The target is a STAS domain-containing protein from Acidihalobacter.

Target sequence: MSAFLVRRDADGILHLQGELVARDLPGFLECLAAELQADVMGNITLDLAELDLLDATAVIGLLERLRGLADSGRTVVVRHAPQNLAHSLYRVGALSHPGLQLVEPREEEPYG

Starting nanobody, numbered sequentially along its chain: EVQLVESGGGLVQPGGSLRLSCAASGSISNVRYKAWYRQAPGKGRELVAGITSNGRTDYADSVKGRFTISRDNAKNTLYLQMNSLRPEDTAVYYCAFVIRDTESGMYSQYWGQGTLVTVSS

Co-folded model of the target and the binder:
């Protein structure tokens, strides 16, 4: 059993939480889609401060969803993205899309 | 607690058909997503088909046109009709339900124990 959170706060920011591997992504993304469909037209702001993507397939799955939202004409602001997601977004050129923005991506964890 | 039990697996020849069932027991309110996954030996568990609470379906490219996901909400049962089976469909098939806890707002994904499908001549 795995657990995750998709919670909209009073300001309309969606807080995403959990430690996701590839098999968690389909269910997680459907929960995210449901919260987005309840939203009035406007910017999408996601806060990923407590979201960890534990394998490459999970990173790719979320990346493709973010790209799709921006391609649909919505502005997507991603706050506190984990480093592997931020690096993958840069590597594939997704941030050249004016509708997809990173804000304050997370830094690498210090050496233990 | 939700318990999921798969059935309907077995040995079938290439080109054959099987119908998998997943019976859910326990608290079954607030089910957001239901899906079939599969895991071949030595590989990761991958999505095969999913169905949302409002009935929208999604399929892996490798099974589109051959597999059909469906549900019976009155019986709390999820189905996977598998047609035109191929040796590469050989795997343990798992059902999964994503359920939202009303008080905490947390989503939890529950798994069955799996049912083996073997496609071989």
């Amino acid at each position: 059993m795995s657990a995750f959170l998709v919670r909209r706060d009073a300001d309309g920011i969606l807080h995403l939480q959990g430690e996701l591997v590839a098999r968690d992504l389909p269910g997680f993304l459907e929960c995210l889609a449901a919260e987005l469909q309840a939203d009035v037209m406007g910017n999408i702001t996601l806060d990923l401060a407590e979201l960890d993507l534990l394998d490459a397939t999970a990173v790719i799955g979320l990346l493709e969803r973010l790209r799709g939202l921006a391609d649909s004409g919505r502005t997507v602001v991603v706050r506190h993205a984990p480093q592997n997601l931020a690096h993958s977004l840069y590597r594939v050129g997704a941030l050249s899309h004016p509708g997809l923005q990173l804000v304050e991506p997370r830094e690498e964890e210090p050496y233990g | 607690e939700v318990q999921l039990v798969e059935s309907g697996g077995g040995l079938v020849q290439p080109g054959g058909s099987l119908r998998l069932s997943c019976a859910a027991s326990g608290s079954i309110s607030n089910v957001r997503y239901k899906a079939w996954y599969r895991q071949a030996p030595g590989k990761g568990r991958e999505l095969v088909a999913g169905i949302t609470s409002n009935g929208r379906t999604d399929y892996a490219d490798s099974v589109k046109g051959r597999f059909t996901i469906s549900r019976d909400n009155a019986k709390n049962t999820l189905y996977l009709q598998m047609n035109s089976l191929r040796p590469e469909d050989t795997a343990v098939y798992y059902c999964a339900f994503v359920i939202r806890d009303t008080e905490s707002g947390m989503y939890s994904q529950y798994w069955g124990q799996g049912t083996l499908v073997t496609v071989s001549s």

All structures and binding outcomes here are computed predictions, and none was measured in an assay.

## Mutant 1

How does the starting nanobody fare with p.Gly105Trp/p.Met106Phe/p.Ser108Phe, all in CDR3?

It becomes a better predicted binder, and this mutant is now the current lead. Phe106 keeps methionine's contacts with the target strand at Ala3, Phe4 and Leu5, and also reaches Gln17. Phe108 covers target Ala3 as well as the Met1 that serine touched. Trp105, like glycine, only grazes target Leu5. Broad rings plausibly bury more of this largely nonpolar stretch, though no single replacement can be credited.

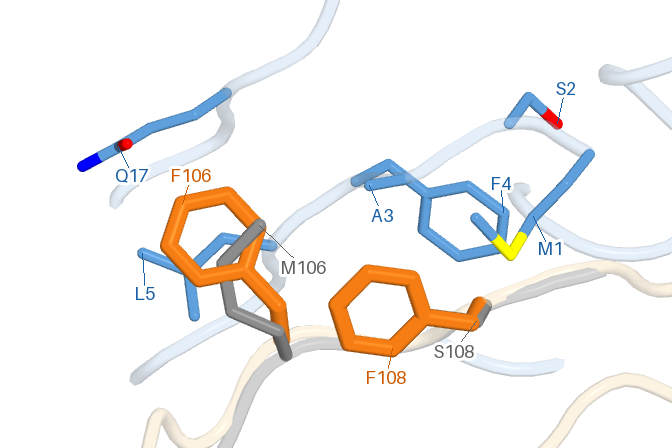
Replacements p.Met106Phe/p.Ser108Phe near target Met1, Ala3, Leu5 and Gln17, with old side chains gray, new ones orange and target residues blue. Here and below, any dashes link polar atoms that lie close in one sampled model; a bond that most other predictions lack is treated as absent in the text.

## Mutant 2

What follows from p.Thr52Glu/p.Tyr107Phe/p.Tyr110Leu?

A large predicted loss follows, and the nanobody docks differently. In the lead, CDR3's Tyr107 forms a backbone hydrogen bond with target Phe4 and rests against Phe4 and Cys31. Phe107 instead pairs with target Leu102 and touches Pro105. In CDR2, Glu52 trades threonine's faint contact with target Glu30 for a hydrogen bond to His87 and a salt bridge to Arg91, while Leu110 loses target Met1. Charge repulsion from Glu30 may help displace the binder.

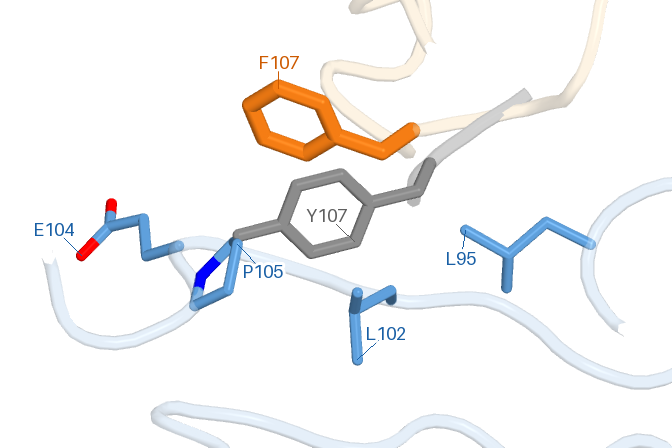
An overlay shows p.Tyr107Phe with target Leu102 and Pro105.

## Mutant 3

How does p.Arg32Asn/p.Val98Ala/p.Trp105Phe compare with the lead?

It is strongly disfavored by the calculation, which finds no reliable docking. Arg32 in CDR1 only brushed target Cys31 and Ala34, Val98 in CDR3 brushed Phe4, Gly27 and Cys31, and Trp105 brushed Leu5. All three side chains shrink, perhaps loosening the fit, but such light contacts do not explain so large a loss.

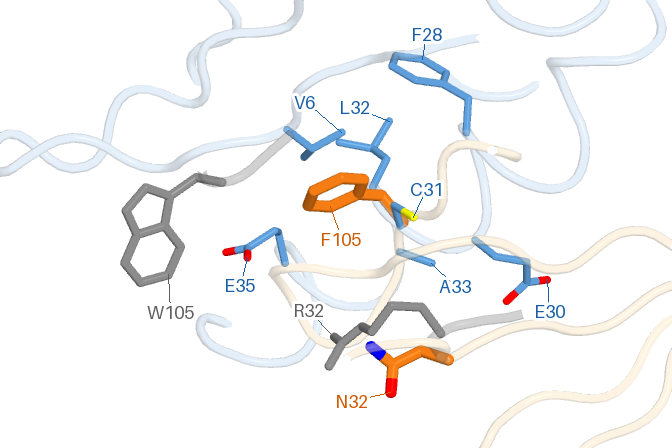
An overlay shows p.Arg32Asn/p.Trp105Phe with target Val6, Glu30 and Cys31.

## Mutant 4

What is the effect of p.Arg32Asn/p.Tyr33Lys/p.Tyr107Leu?

The set is predicted to impair binding severely, and the placement becomes uncertain. CDR1's Tyr33 lay across the target helix at Pro26, Gly27 and Glu30. Lysine could complement Glu30 but has no flat face to cover the proline and glycine. The ring against target Phe4 and Cys31 also disappears from position 107, and Arg32 is shortened again.

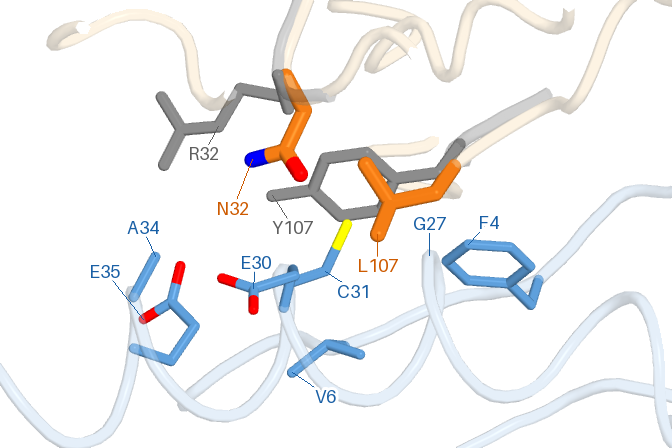
An overlay shows p.Arg32Asn/p.Tyr107Leu with target Phe4, Cys31 and Ala34.

## Mutant 5

Where does p.Thr52Arg/p.Tyr107Ile/p.Gln109Leu leave the design?

It is a much poorer predicted binder, with no dependable pose. CDR3's Gln109 paired its backbone with target Ser2 and hydrogen-bonded to the backbone of target Arg23, a bond that leucine's side chain cannot make. Ile107 removes the ring beside target Phe4. Any attraction between Arg52 and target Glu30 is apparently insufficient to compensate.

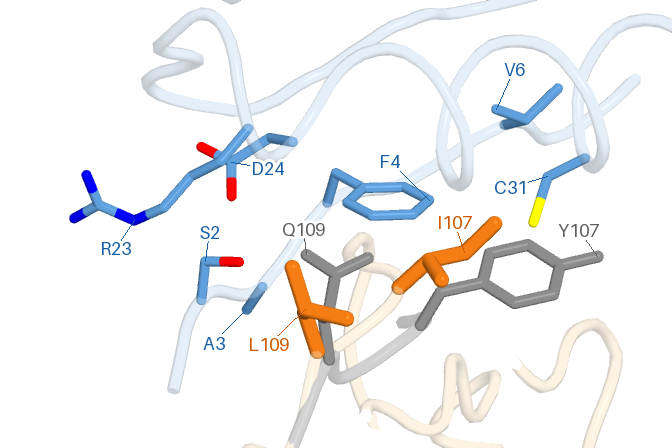
An overlay shows p.Tyr107Ile/p.Gln109Leu with target Ser2, Phe4 and Arg23.

## Mutant 6

What does the calculation make of p.Tyr33Asp/p.Phe108Leu/p.Tyr110Gln?

It predicts a large loss and settles on no binding mode. Asp33 would replace a ring on the target helix with a negative charge near Glu30. In CDR3, Phe108 and Tyr110 both leaned on target Met1, and their replacements offer it less nonpolar surface. Either region could be responsible.

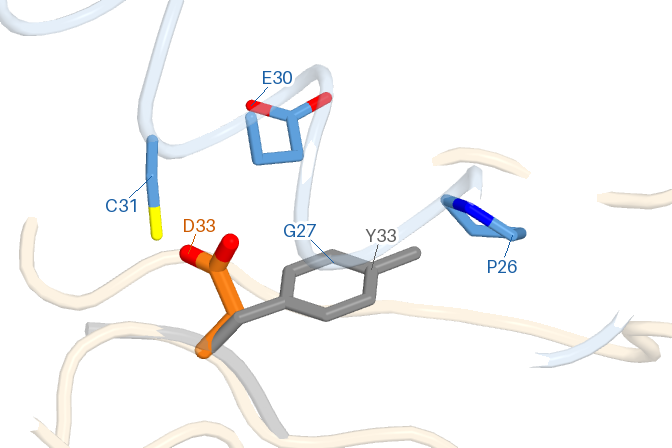
An overlay shows p.Tyr33Asp with target Pro26, Gly27 and Glu30.

## Mutant 7

How does CDR3 respond to p.Phe106Val/p.Tyr107Phe/p.Tyr110Gly?

The combination is predicted to be highly damaging, and no trustworthy complex emerges. Valine has less reach than Phe106 along target Ala3 to Leu5, and Gly110 leaves no side chain for target Met1 while making the backbone more flexible. Phe107 lacks only a hydroxyl, whose importance cannot be judged alongside these larger changes.

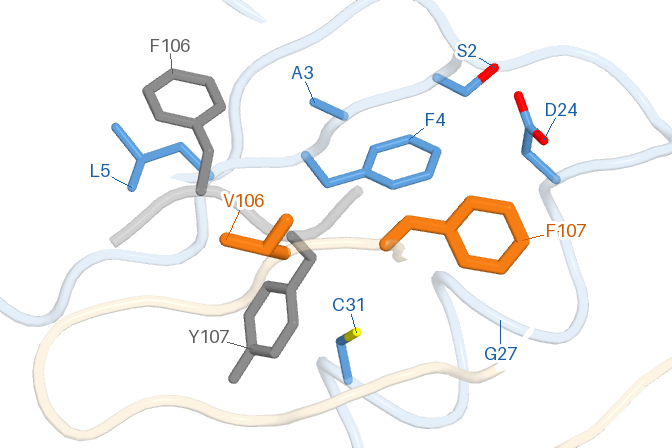
The close-up shows p.Phe106Val/p.Tyr107Phe with target Phe4, Leu5 and Cys31.

## Mutant 8

What happens with p.Phe106Ile/p.Phe108His/p.Tyr110Met?

Predicted binding falls sharply. Ile106 only skims target Ala3, Phe4 and Leu5 and loses Gln17. His108 keeps target Met1 but releases Ala3, and Met110 scarcely reaches Met1. Although binder Tyr107 gains target Val6, contact thins along the strand, suggesting that these smaller or more polar side chains cover it less well.

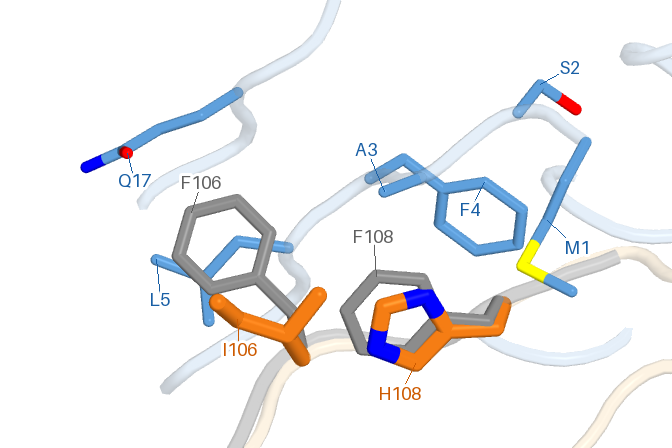
The close-up shows p.Phe106Ile/p.Phe108His with target Met1, Ala3, Leu5 and Gln17.

## Mutant 9

What is predicted for p.Thr52Ala/p.Tyr107Asp/p.Tyr110Phe?

This mutant is heavily disfavored, and its position on the target is unresolved. Ala52 removes only a marginal contact with target Glu30, and Phe110 keeps a ring available for target Met1. Asp107 is the likeliest cause, since burying a charge against target Phe4 and Cys31 would be costly, but it is not tested alone.

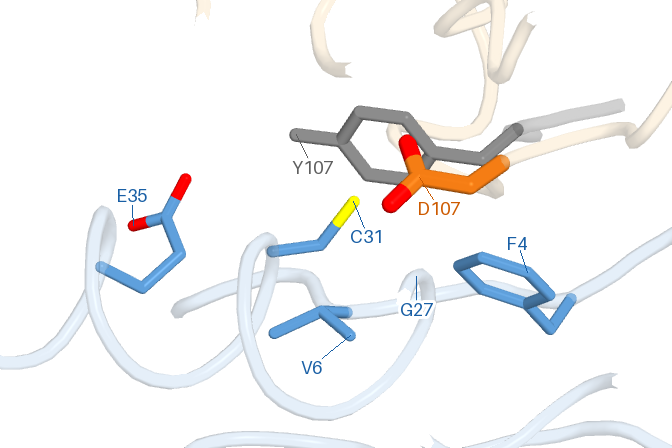
An overlay shows p.Tyr107Asp with target Phe4, Val6 and Cys31.

## Mutant 10

How does p.Tyr33His/p.Phe106Tyr/p.Tyr107Met perform?

It is a far poorer predicted binder. Met107 preserves the backbone bond to target Phe4 and the contacts with Phe4 and Cys31. Tyr106 adds a hydrogen bond to target Gln17, and binder Val98 settles against Phe4. However, the smaller, more polar His33 keeps only target Glu30, giving up Pro26 and Gly27, and framework Tyr37 stops resting on target Arg23. Poorer coverage of the helix may outweigh the additions.

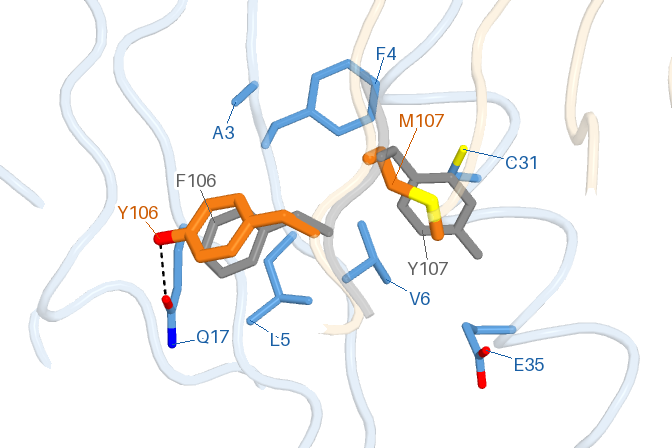
The close-up shows p.Phe106Tyr/p.Tyr107Met with target Phe4, Gln17 and Cys31.

## Mutant 11

What comes of p.Tyr33Asp/p.Arg56Gly/p.Phe108Val?

The result is a steep predicted loss, without a credible docking. Arg56 in CDR2 had no lasting target contact in the lead, so suspicion falls on the other positions. Asp33 again brings acid toward target Glu30, and Val108 may be too short to span target Met1 and Ala3.

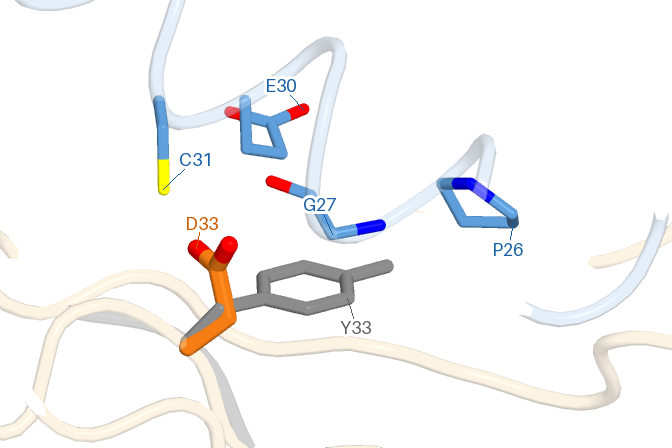
An overlay shows p.Tyr33Asp with target Pro26, Gly27, Glu30 and Cys31.

## Mutant 12

How does the lead respond to p.Tyr33Arg/p.Phe108Ser/p.Gln109Met?

These replacements are predicted to impair binding greatly, leaving the pose undefined. Ser108 returns to the starting residue, which touched target Met1 but not Ala3. Met109 lacks the amide suited to the backbone of target Arg23. With arginine joining lysine and aspartate among the disfavored sets, position 33 may need a nonpolar face more than a charge of either sign.

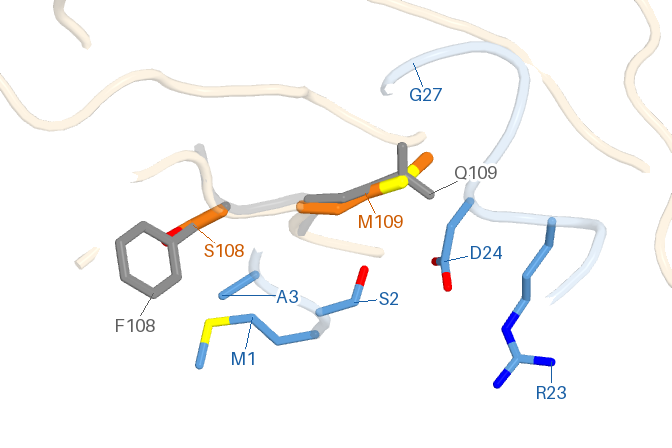
An overlay shows p.Phe108Ser/p.Gln109Met with target Met1, Ala3 and Arg23.

## Mutant 13

What does p.Tyr33His/p.Thr52Asp/p.Phe108Val do?

It is predicted to be very damaging, and the nanobody cannot be placed reliably. His33 covered less of the helix in mutant 10, Asp52 would set a like charge near target Glu30, and Val108 shrinks the surface offered to target Met1 and Ala3. Their effects cannot be separated.

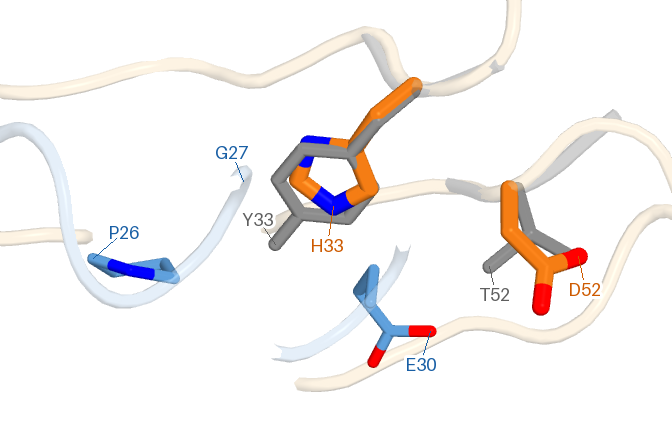
An overlay shows p.Tyr33His/p.Thr52Asp with target Pro26, Gly27 and Glu30.

## Mutant 14

What is the outcome of p.Val98Leu/p.Phe106Tyr/p.Gln109Ser?

The calculation strongly disfavors it. Leu98 presses more firmly on target Phe4 and Gly27, and Tyr106 again hydrogen-bonds to target Gln17. Ser109 keeps the backbone pairing with target Ser2 but loses the bond to Arg23, probably because it is too short. Framework Tyr37 also comes away from target Pro26. As in mutant 10, the Gln17 bond accompanies a weaker modelled hold on the helix.

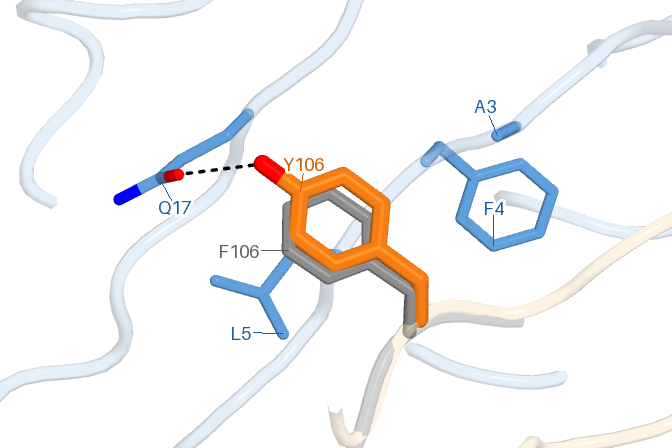
The close-up shows p.Phe106Tyr with target Ala3, Phe4, Leu5 and Gln17.

## Mutant 15

How does p.Arg32Leu/p.Tyr107Ile/p.Phe108Tyr fare?

It brings a large predicted loss. Leu32 sits against target Cys31, Ile107 keeps the old contacts and adds target Val6, and Tyr108 still covers target Met1 and Ala3. Binder Arg100 even gains a salt bridge to target Glu35. Yet the unchanged Phe106 loses target Ala3 and Phe4, hinting that altering its neighbors unseats it. The contacts explain the size of the loss only partly.

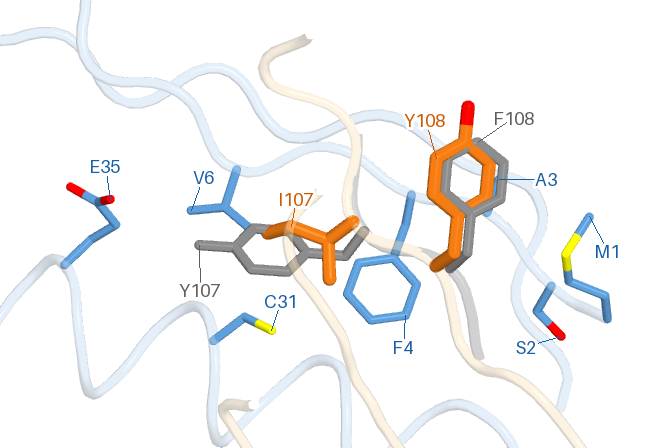
The close-up shows p.Tyr107Ile/p.Phe108Tyr with target Met1, Ala3, Phe4 and Cys31.

## Mutant 16

What is the effect of p.Tyr33Phe/p.Thr52Ser/p.Arg56Lys?

The set is predicted to improve binding, and it becomes the current lead. Phe33 covers target Pro26, Gly27 and Glu30 as tyrosine did. Ser52 makes firmer contact with Glu30 than threonine, while Lys56, like arginine, has no persistent partner. Keeping the ring while trimming a hydroxyl and a methyl may let CDR1 and CDR2 sit closer to the helix, though the individual contributions are unknown.

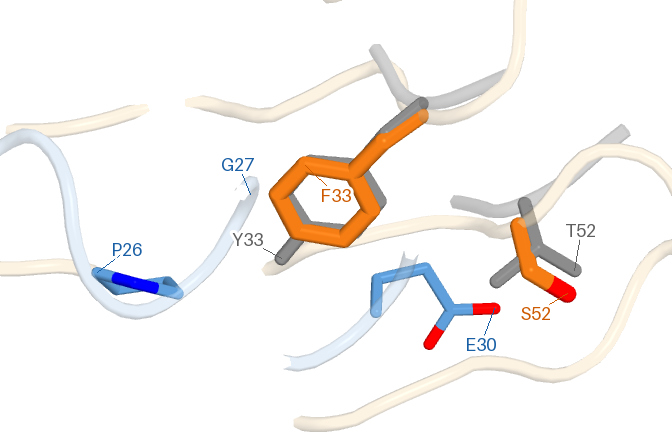
The close-up shows p.Tyr33Phe/p.Thr52Ser with target Pro26, Gly27 and Glu30.

## Mutant 17

How does p.Trp105Gly/p.Phe106Leu/p.Tyr107Ile compare with this lead?

It is a much poorer predicted binder, and its pose shifts. In the lead, Trp105 lies against target Leu5 and Arg7, Phe106 against Phe4 and Leu5, and Tyr107 against Phe4 and Cys31. Now Gly105 and Ile107 pair their backbones with target Glu104 and Leu102, and Leu106 meets Val103. Binder Tyr37, Ser52 and Phe108 lose target Pro26, Glu30 and Ala3, respectively. The rings may be what holds CDR3 to the intended strand, as backbone pairing can occur elsewhere.

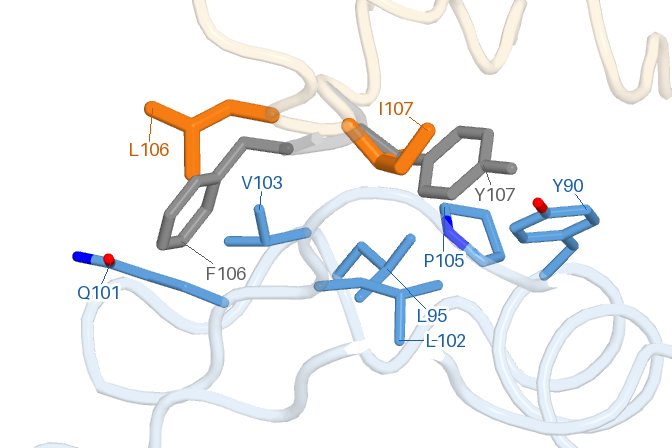
An overlay shows p.Phe106Leu/p.Tyr107Ile with target Leu102, Val103 and Pro105.

## Mutant 18

What follows from p.Trp105Tyr/p.Phe108Leu/p.Tyr110Glu?

A predicted loss follows, milder than the earlier ones. Tyr105 keeps target Arg7 but loses Leu5, Leu108 keeps target Ala3 but loses Met1, and Glu110 still touches Met1. The smaller side chains at 105 and 108 each seem to cover only part of what the larger rings spanned.

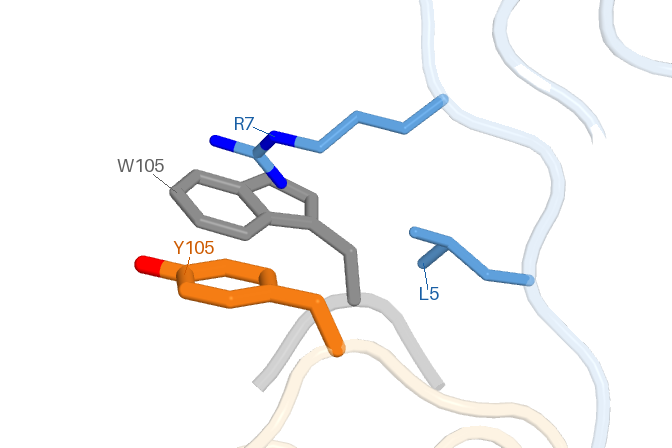
The close-up shows p.Trp105Tyr with target Leu5 and Arg7.

## Mutant 19

What does the calculation predict for p.Phe33Asp/p.Tyr107Leu/p.Phe108Pro?

It predicts severe damage and yields no convincing pose. Asp33 removes the ring over target Pro26 and Gly27, and Leu107 removes the one against target Phe4 and Cys31. Pro108 gives up the ring on target Met1 and Ala3, and may distort the backbone between positions 107 and 109, both of which pair with the target strand.

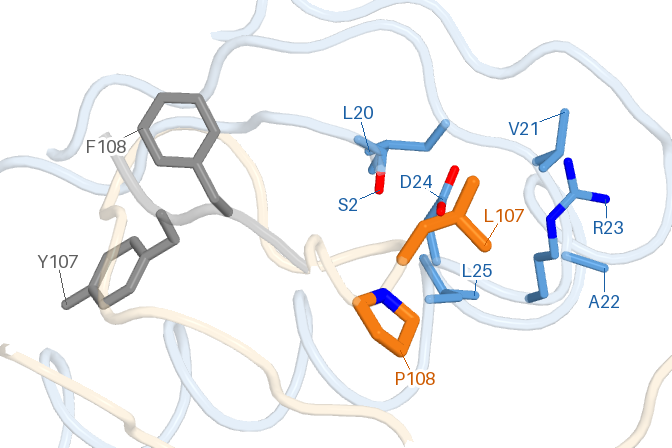
An overlay shows p.Tyr107Leu/p.Phe108Pro with target Ser2, Arg23 and Asp24.

## The resulting design

Mutant 16 is the best overall, carrying p.Tyr33Phe/p.Thr52Ser/p.Arg56Lys/p.Gly105Trp/p.Met106Phe/p.Ser108Phe. It is a far better predicted binder than the start, and its interface is modelled with confidence.

Final sequence: EVQLVESGGGLVQPGGSLRLSCAASGSISNVRFKAWYRQAPGKGRELVAGISSNGKTDYADSVKGRFTISRDNAKNTLYLQMNSLRPEDTAVYYCAFVIRDTESWFYFQYWGQGTLVTVSS

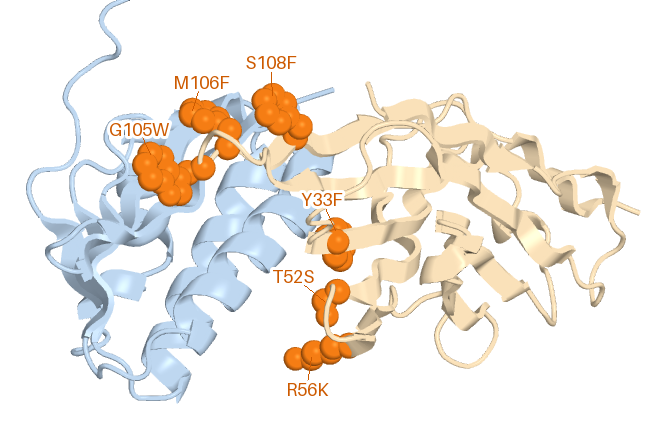
The whole final complex shows the target in pale blue, the binder in pale orange and side chains that differ from the start as orange spheres.

Because every mutant changes several positions, the preferences at each are inferences. Along the target's N-terminal strand, the predictions favor an aromatic CDR3: Trp105 on Leu5 and Arg7, Phe106 on Phe4 and Leu5, Tyr107 on Phe4 and Cys31, Phe108 on Met1 and Ala3, and Tyr110 on Met1. Binder positions 107 and 109 supply backbone pairing, and Gln109 has the length and polarity to reach the backbone of target Arg23.

On the target helix, the predictions favor a nonpolar ring at binder position 33 over Pro26 and Gly27, and a small, neutral residue at 52 beside Glu30. Binder Arg32 and Val98 are retained, as are framework Tyr37, Leu47 and Trp111, which cover target Arg23 and Pro26 and are never varied.

The predictions disfavor charge or histidine at 33, acids facing target Glu30, and sets that shrink the CDR3 rings or replace Tyr107 or Gln109. They also give little reason to pursue a new hydrogen bond or salt bridge at the expense of existing contact with the strand or helix.